# Side-chain swaps in a minibinder against a DUF559 domain-containing protein

The target is a DUF559 domain-containing protein from Myxococcia, possibly a single domain of it.

Target sequence: MKRKRVKPILRQRAAELRKNETSTEIVLWKYLRKKRMCGLTFRRQHPIGDFIVDFYCPKIGLVIELDGLVHKTQQERDVERSRLLQAIGCTIIRFENHLVFEQLDLVLGNIRTVCLALSSKG

Starting binder: NLEKEYKEAFKELERAQKESGMSPKELKEFLAKRAGLKPSQLDIFIKYADKKATIAVFRYFVEQLRKEQ

In silico complex, binder last:
């Protein structure tokens, strides 16, 4: 039996959740595009290794993911994905989709703080 | 070694807070303003960031506190 990084049934569920994520990604992109977040360039749907990440800032190696799955203990998939992305040198922050509509200030503030912290390195 | 770096960064933040002379409430208000968050939202920041990002944020907060000295 071959080991898989992402199980097939979970890929199907992720695709379904992406349909609902289109509007949340559009909303967040308004604040990331055109260097609006800390003067940094972000890219959408960026390929890194075997993954496509929702948003990526190459200058600081930051991955931002909007996850339709709950914050709960889906830890196996998140740990494996995070480990692989971190091995490439990325730093990751993740938010559930509903936070973009319900607590946008929290999402943007967390992103800004991480951007500032990573930009201020030594 | 991320666990060691995390603990070290957290302890340095605690030290910088004591050096600042700020009360815990004043510290939360100060750091929350830098983050664009309400003070109560700062307590859950770690929930969304991986450990590497959290370490970077702790170190950034230490820098911000020491500049205000």
């Amino acid at each position: 039996m071959k080991r898989k990084r992402v199980k097939p049934i979970l890929r199907q569920r992720a695709a379904e959740l992406r349909k609902n994520e289109t509007s949340t990604e559009i909303v967040l992109w308004k604040y990331l595009r055109k260097k609006r977040m800390c003067g940094l360039t972000f890219r959408r749907q960026h390929p890194i290794g075997d993954f496509i990440v929702d948003f990526y800032c190459p200058k600081i190696g930051l991955v931002i993911e909007l996850d339709g799955l709950v914050h709960k203990t889906q830890q196996e998939r998140d740990v494996e994905r995070s480990r692989l992305l971190q091995a490439i040198g990325c730093t990751i922050i993740r938010f559930e989709n509903h936070l973009v509509f319900e607590q946008l200030d929290l999402v943007l503030g967390n992103i800004r703080t991480v951007c500032l912290a990573l930009s201020s390195k030594g | 070694n991320l666990e060691k770096e995390y603990k070290e960064a957290f302890k340095e933040l605690e030290r910088a807070q004591k050096e600042s002379g700020m009360s815990p409430k004043e510290l939360k208000e100060f750091l929350a303003k830098r983050a664009g968050l309400k003070p109560s939202q700062l307590d859950i920041f770690i929930k969304y960031a991986d450990k590497k990002a959290t370490i970077a944020v702790f170190r950034y907060f230490v820098e911000q506190l020491r500049k205000e000295q």

All structures and binding changes here are computed predictions, not experimental observations.

## Design 1: Y48Q/A56G

Variant Y48Q/A56G is predicted to be a severely compromised binder next to the starting design, which remains the current lead. Binder Y48, in helix 3, makes a backbone-to-backbone hydrogen bond with target R94 and rests against target F95, L99 and L106. Glutamine keeps only the F95 contact. In binder helix 4, A56G gives up a faint touch on target L118. Glutamine probably covers the hydrophobic patch poorly, though glycine may also destabilize its helix.

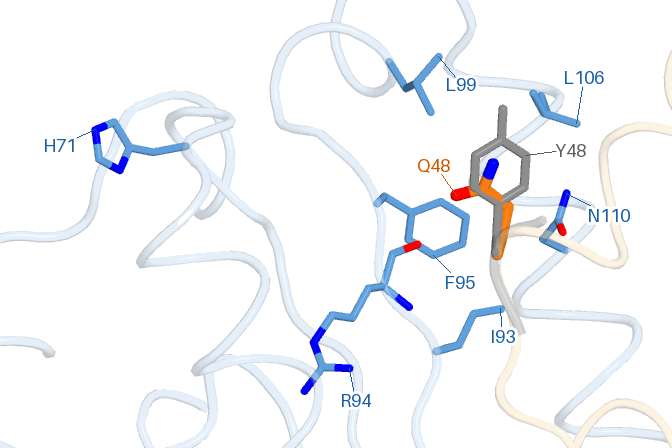
Y48Q, with the old side chain in gray, the new one in orange, and target residues including R94, F95, L99 and L106 in blue. The close-ups each come from a single predicted structure, whose polar contacts are dashed; the discussion ignores those that don't recur across predictions.

## Design 2: K52L/V57A

Predicted binding strength for the K52L/V57A variant is far lower than for the current lead. Both swaps lie in binder helix 4, where K52 only skims target G89, C90 and T91, while V57 sits against target T113 and V114. The variant cannot be placed reliably on the target. Shortening the valine may leave a hydrophobic gap, but neither swap is tested alone.

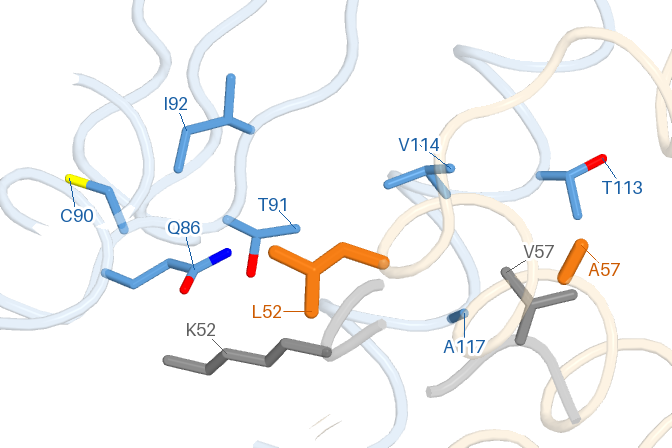
K52L/V57A with target C90, T91, T113 and V114.

## Design 3: A49R/V57A

The modelled interaction made by the A49R/V57A variant loses much of its strength against the current lead. Binder loop residue A49 lies just within reach of target I92 and I93, a nonpolar setting that may suit a charged arginine badly. Again no dependable bound structure emerges. Sharing V57A with Design 2 casts suspicion on that swap without isolating it.

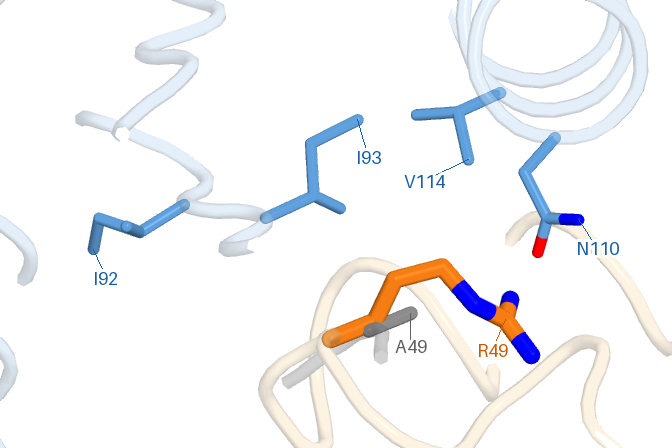
A49R with target I92, I93, N110 and V114.

## Design 4: A35E/E63L

A35E/E63L — predicted call: far worse than the current lead. In binder helix 2, A35 touches target T113 and hydrogen-bonds through its backbone to target R112. Glutamate only grazes this area, and binder L37 and Y48 lose target L106, although binder Y48 and K52 gain packing on target R94 and T91, respectively. Binder position 63, in helix 4, scarcely reaches target S120 either way. A long, charged side chain may fit poorly beside target T113.

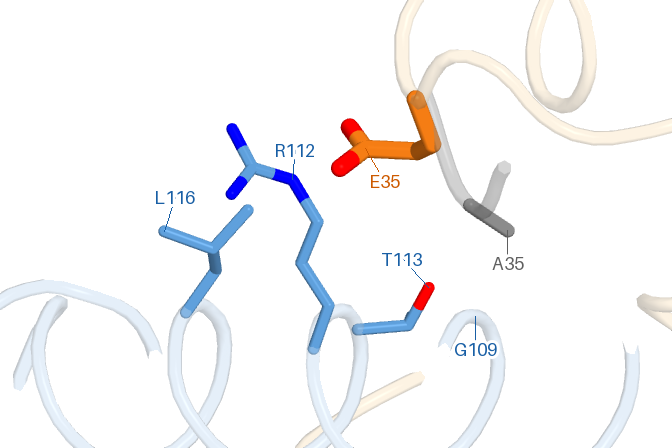
A35E with target R112, T113 and L116.

## Design 5: L37M/Y48F

Variant L37M/Y48F behaves in the prediction as a weaker binder than the current lead. Binder loop residue L37 contacts target L106 and G109, whereas methionine keeps only G109. Binder F48 preserves the tyrosine's contacts and adds target N110, but the bond from binder A35 to target R112 disappears. The losses cluster near the methionine, though the missing tyrosine hydroxyl could also matter.

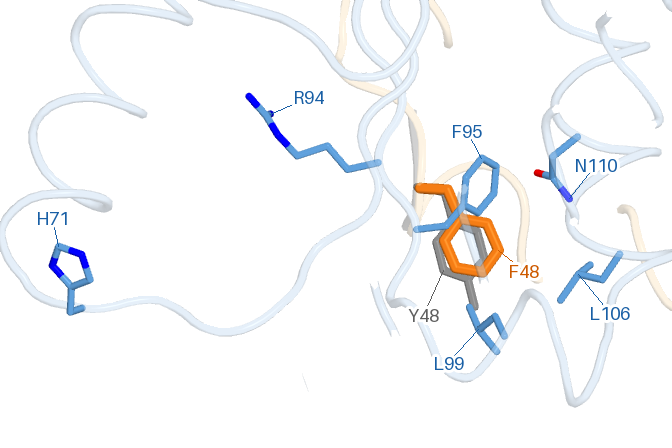
Y48F with target R94, F95, L99, L106 and N110.

## Design 6: G36A/D50L

Computed binding strength for the G36A/D50L variant falls far below that of the current lead. Binder loop residue D50 hydrogen-bonds to target Q86 and to the backbone of target strand residue I92. A leucine side chain cannot make such bonds. Binder G36, in another loop, brushes target D105, G109 and R112, and alanine may restrict its turn. Both explanations are tentative because the variant's placement is uncertain.

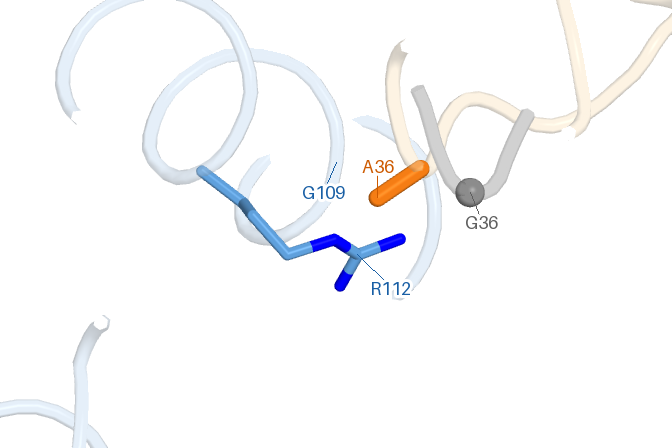
G36A, laid onto the earlier design's pose, with target G109 and R112.

## Design 7: Q41F/Y48W

The interaction made by the Q41F/Y48W variant is expected to lose strength against the current lead. In binder helix 3, Q41F trades contact with target L106 for target N110 and T113. Binder W48 holds the backbone bond to target R94 but leaves target F95, L99 and L106, suggesting that the larger ring fits this patch poorly.

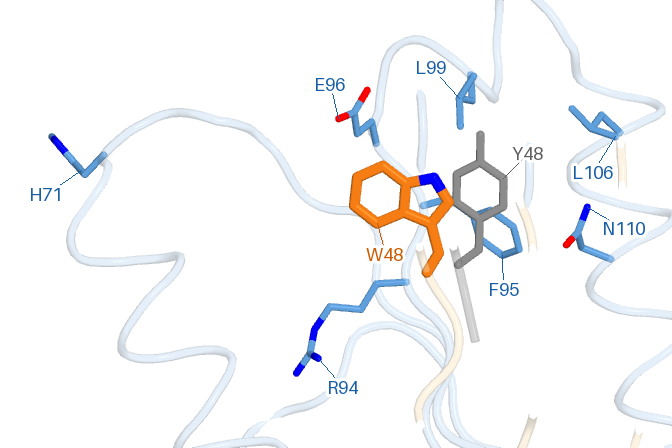
Y48W with target R94, F95, L99 and L106.

## Design 8: G36Q/L37M

G36Q/L37M — predicted call: worse than the current lead. Binder Q36 gains packing and a hydrogen bond with target R112, while binder A35 loses its backbone bond to that residue. Binder M37 again lacks the leucine's contact with target L106. The losses echo Design 5, so the shared methionine may be shifting the loop.

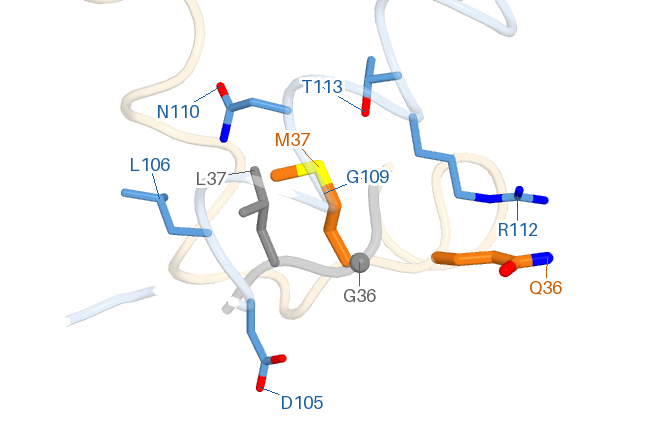
G36Q/L37M with target L106, G109 and R112.

## Design 9: Y60F/F61M

Variant Y60F/F61M is modelled as a compromised binder relative to the current lead. In binder helix 4, F60 still lies against target L116 and A117, but M61 makes no lasting contact where F61 met target T113. Elsewhere, binder L37 and Y48 lose target L106, while packing appears on target T91, R94 and D105. Replacing a rigid ring with a flexible chain is a plausible cost.

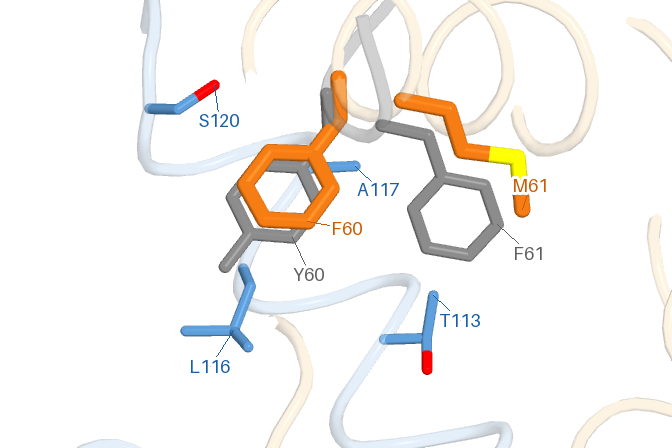
Y60F/F61M with target T113, L116 and A117.

## Design 10: L37M/A56R

Predicted binding strength for the L37M/A56R variant is much lower than for the current lead. Where binder A56 hardly reached the target, arginine hydrogen-bonds to the backbone of target A117, L118 and S120 and leans on L118. However, binder positions 37 and 48 both lose target L106. New polar bonds may not repay lost hydrophobic burial, though the contacts do not explain so large a drop.

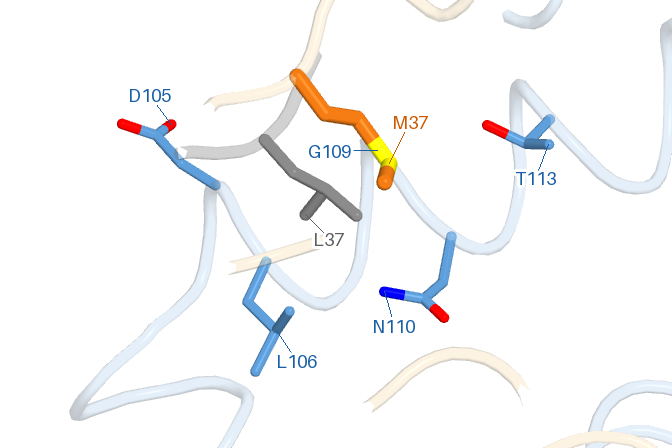
L37M with target L106 and G109.

## Design 11: D50S/A53V

The computed interaction made by the D50S/A53V variant weakens sharply against the current lead. Serine retains none of binder D50's contacts with target Q86 and I92. In binder helix 4, V53 presses on target I93, which alanine only approached. Binder Y48 also loses target L106 and its backbone bond to target R94. The binder seems to peel away from the target strand, through the shorter serine, the bulkier valine or both.

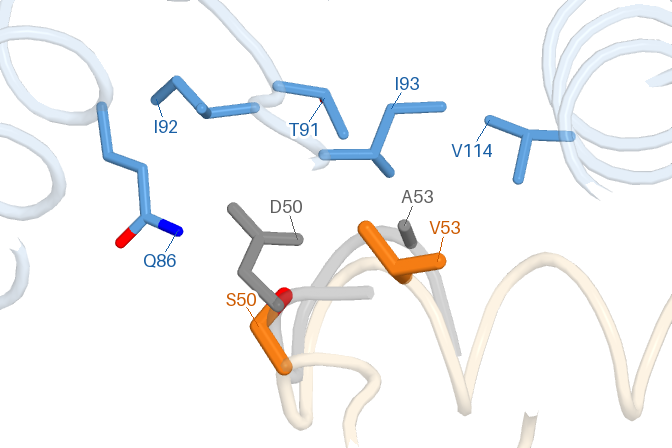
D50S/A53V with target Q86, I92, I93 and V114.

## Design 12: F45W/Y48A

F45W/Y48A — predicted call: far worse than the current lead. In binder helix 3, W45 keeps the phenylalanine's contacts with target N110 and V114 and adds target T113. Binder A48 retains the backbone bond to target R94 and touches target F95, but cannot reach target L99 or L106. This suggests that backbone pairing cannot replace the ring, although tryptophan may carry its own cost.

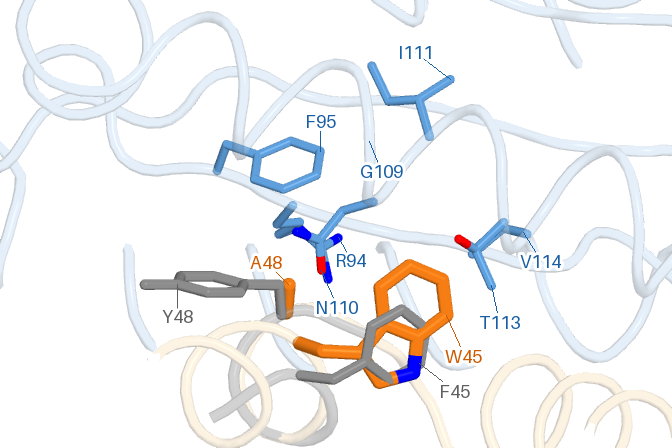
F45W/Y48A with target R94, F95, N110, T113 and V114.

## Design 13: A53V/Y60F

Variant A53V/Y60F is predicted to be a much poorer binder than the current lead. Its bound arrangement is too uncertain to read. Binder A53 sits close to target T91, I92, I93 and V114, where a branched side chain may cause crowding. Y60F preserves contact with target L116 and A117 in Design 9, making A53V the likelier cause.

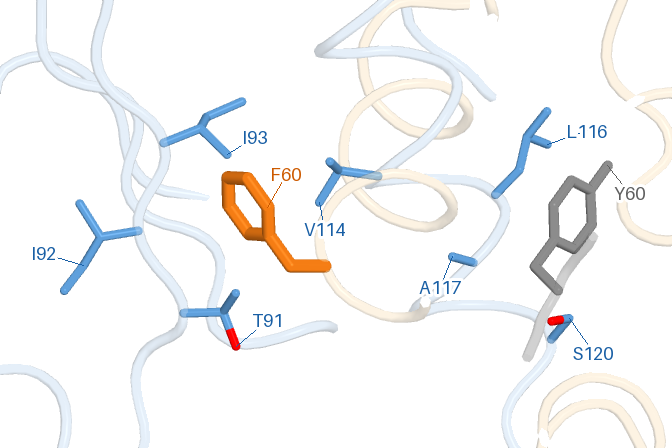
Y60F, laid onto the earlier design's pose, with target residues including L116, A117 and S120.

## Design 14: Y48R/Y60F

Modelled binding strength for the Y48R/Y60F variant is lower than for the current lead. Binder R48 keeps the backbone bond to target R94 and forms a salt bridge with target E96, but abandons target F95, L99 and L106. Binder F60 stays on target L116 and A117. The charge pair apparently does not make up for the uncovered hydrophobic patch.

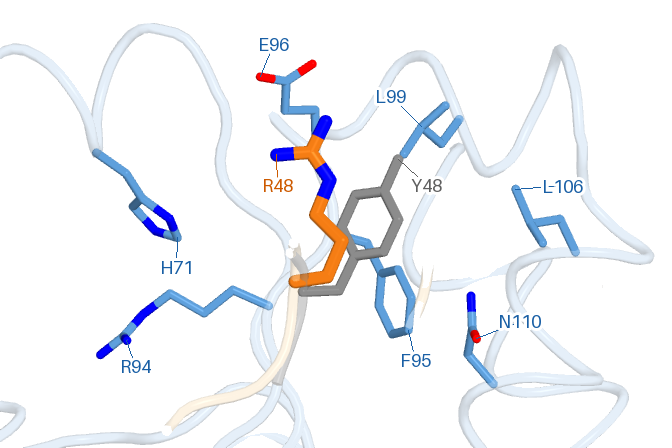
Y48R with target R94, F95, E96, L99 and L106.

## Design 15: A35V/A49Q

The predicted interaction made by the A35V/A49Q variant gains strength over the current lead, and both swaps are carried forward. Binder Q49 reaches further than alanine, lying against target I93 and V114 and hydrogen-bonding to target N110. Binder V35 keeps target T113 but loses the backbone bond to target R112. Binder F45 gains a backbone bond to target N110 while leaving target V114, binder K52 settles on target T91, and binder I44 loses target L106. Glutamine plausibly fills spare space while satisfying a polar partner, but valine may share the credit.

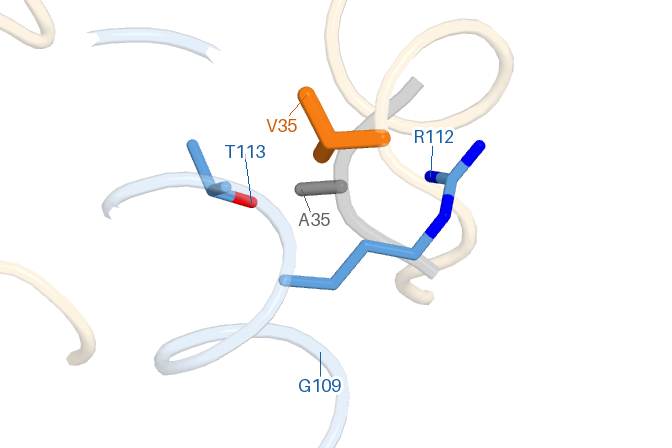
A35V with target G109, R112 and T113.

## Design 16: K52Q/Y60N

K52Q/Y60N — predicted call: far worse than the current lead. In that lead, binder K52 hydrogen-bonds to the backbone of target G89 and rests on target T91, while binder Y60 covers target L116, A117 and S120. The variant has no trustworthy placement. Both replacements are shorter, and asparagine probably cannot cover the surface that a ring does.

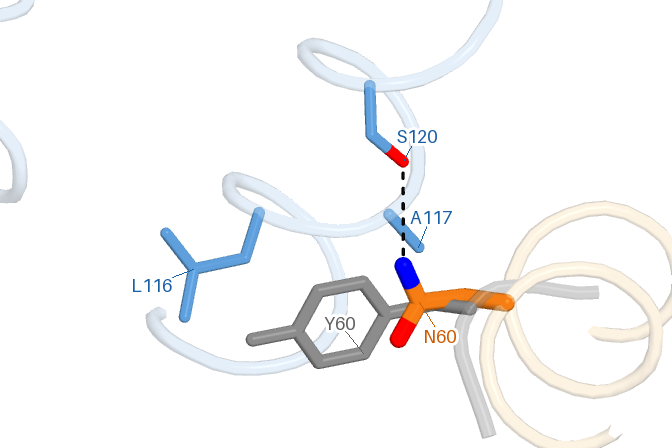
Y60N with target L116, A117 and S120.

## Design 17: F45I/E63R

Variant F45I/E63R behaves in the prediction as an improved binder and replaces the current lead. Binder I45 keeps its packing and backbone bond with target N110 but drops target T113. Binder R63, like the glutamate, hydrogen-bonds to target S120, and trades a bond to the backbone of target G122 for one to that of S120. Binder I44 regains target L106, while binder K52 slips off target T91. Isoleucine may let helix 3 seat better, and arginine suits backbone carbonyls, but their contributions cannot be separated.

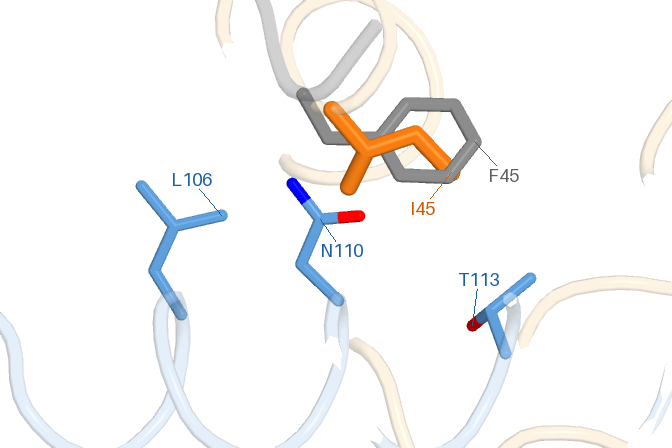
F45I with target L106, N110 and T113.

## Design 18: R34K/I44T

Predicted binding strength for the R34K/I44T variant seems level with the current lead, so neither swap is kept. In binder helix 2, arginine and lysine at position 34 both make only glancing contact with target L116. Binder T44 largely gives up the isoleucine's packing on target L106, suggesting that this contact matters little.

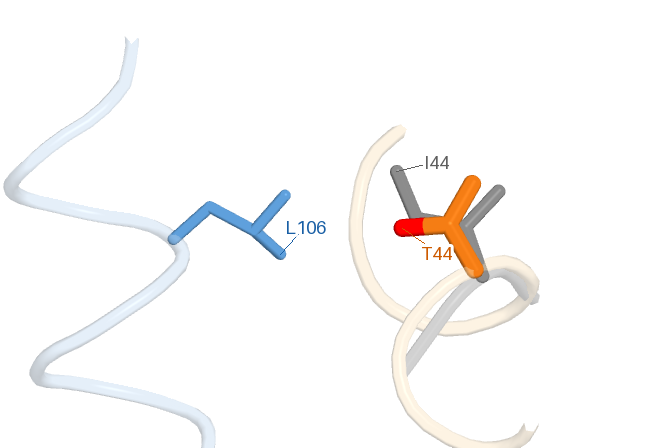
I44T with target L106.

## The final design and what the target wants

The overall best is Design 17, carrying A35V/F45I/A49Q/E63R. It is predicted to bind far better than the start, with a confidently modelled interface.

Final binder: NLEKEYKEAFKELERAQKESGMSPKELKEFLAKRVGLKPSQLDIIIKYQDKKATIAVFRYFVRQLRKEQ

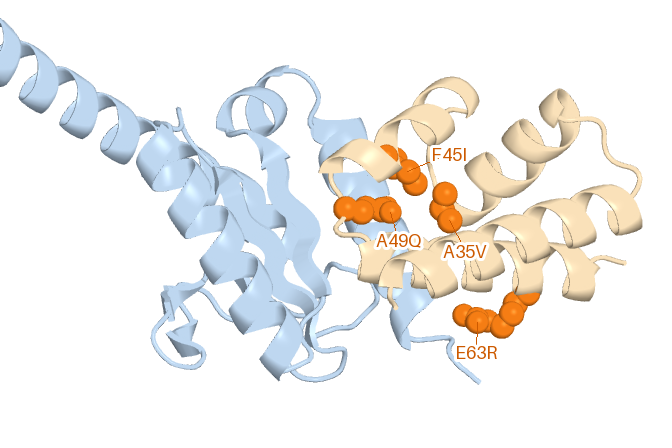
The whole final complex, with the target in pale blue, the binder in pale orange and side chains that differ from the start as orange spheres.

Along the target strand, the predictions favor backbone pairing from binder positions 48 and 50 to target R94 and I92. Tyrosine at 48 also covers target F95 and L99, and aspartate at 50 bonds to target Q86. Between them, glutamine at 49 spans target I93 and V114 and bonds to target N110.

Along the target helix, they favor nonpolar side chains: binder L37 at target G109, binder I45 at target N110, binder V35, V57 and F61 around target T113, and an aromatic ring at binder position 60 over target L116 and A117. At the edges, binder K52 and R63 offer hydrogen bonds to target G89 and S120, respectively.

The predictions disfavor designs that replace binder L37, Y48 or D50, shrink V57, enlarge A53, put glutamate at 35 or remove the rings at 60 and 61. Added polar bonds do not rescue designs that give up the hydrophobic packing around target L106 made by binder positions 37 and 48 in the start, although the final design manages without those particular contacts. Because every swap comes paired with another, these preferences for single positions remain inferences.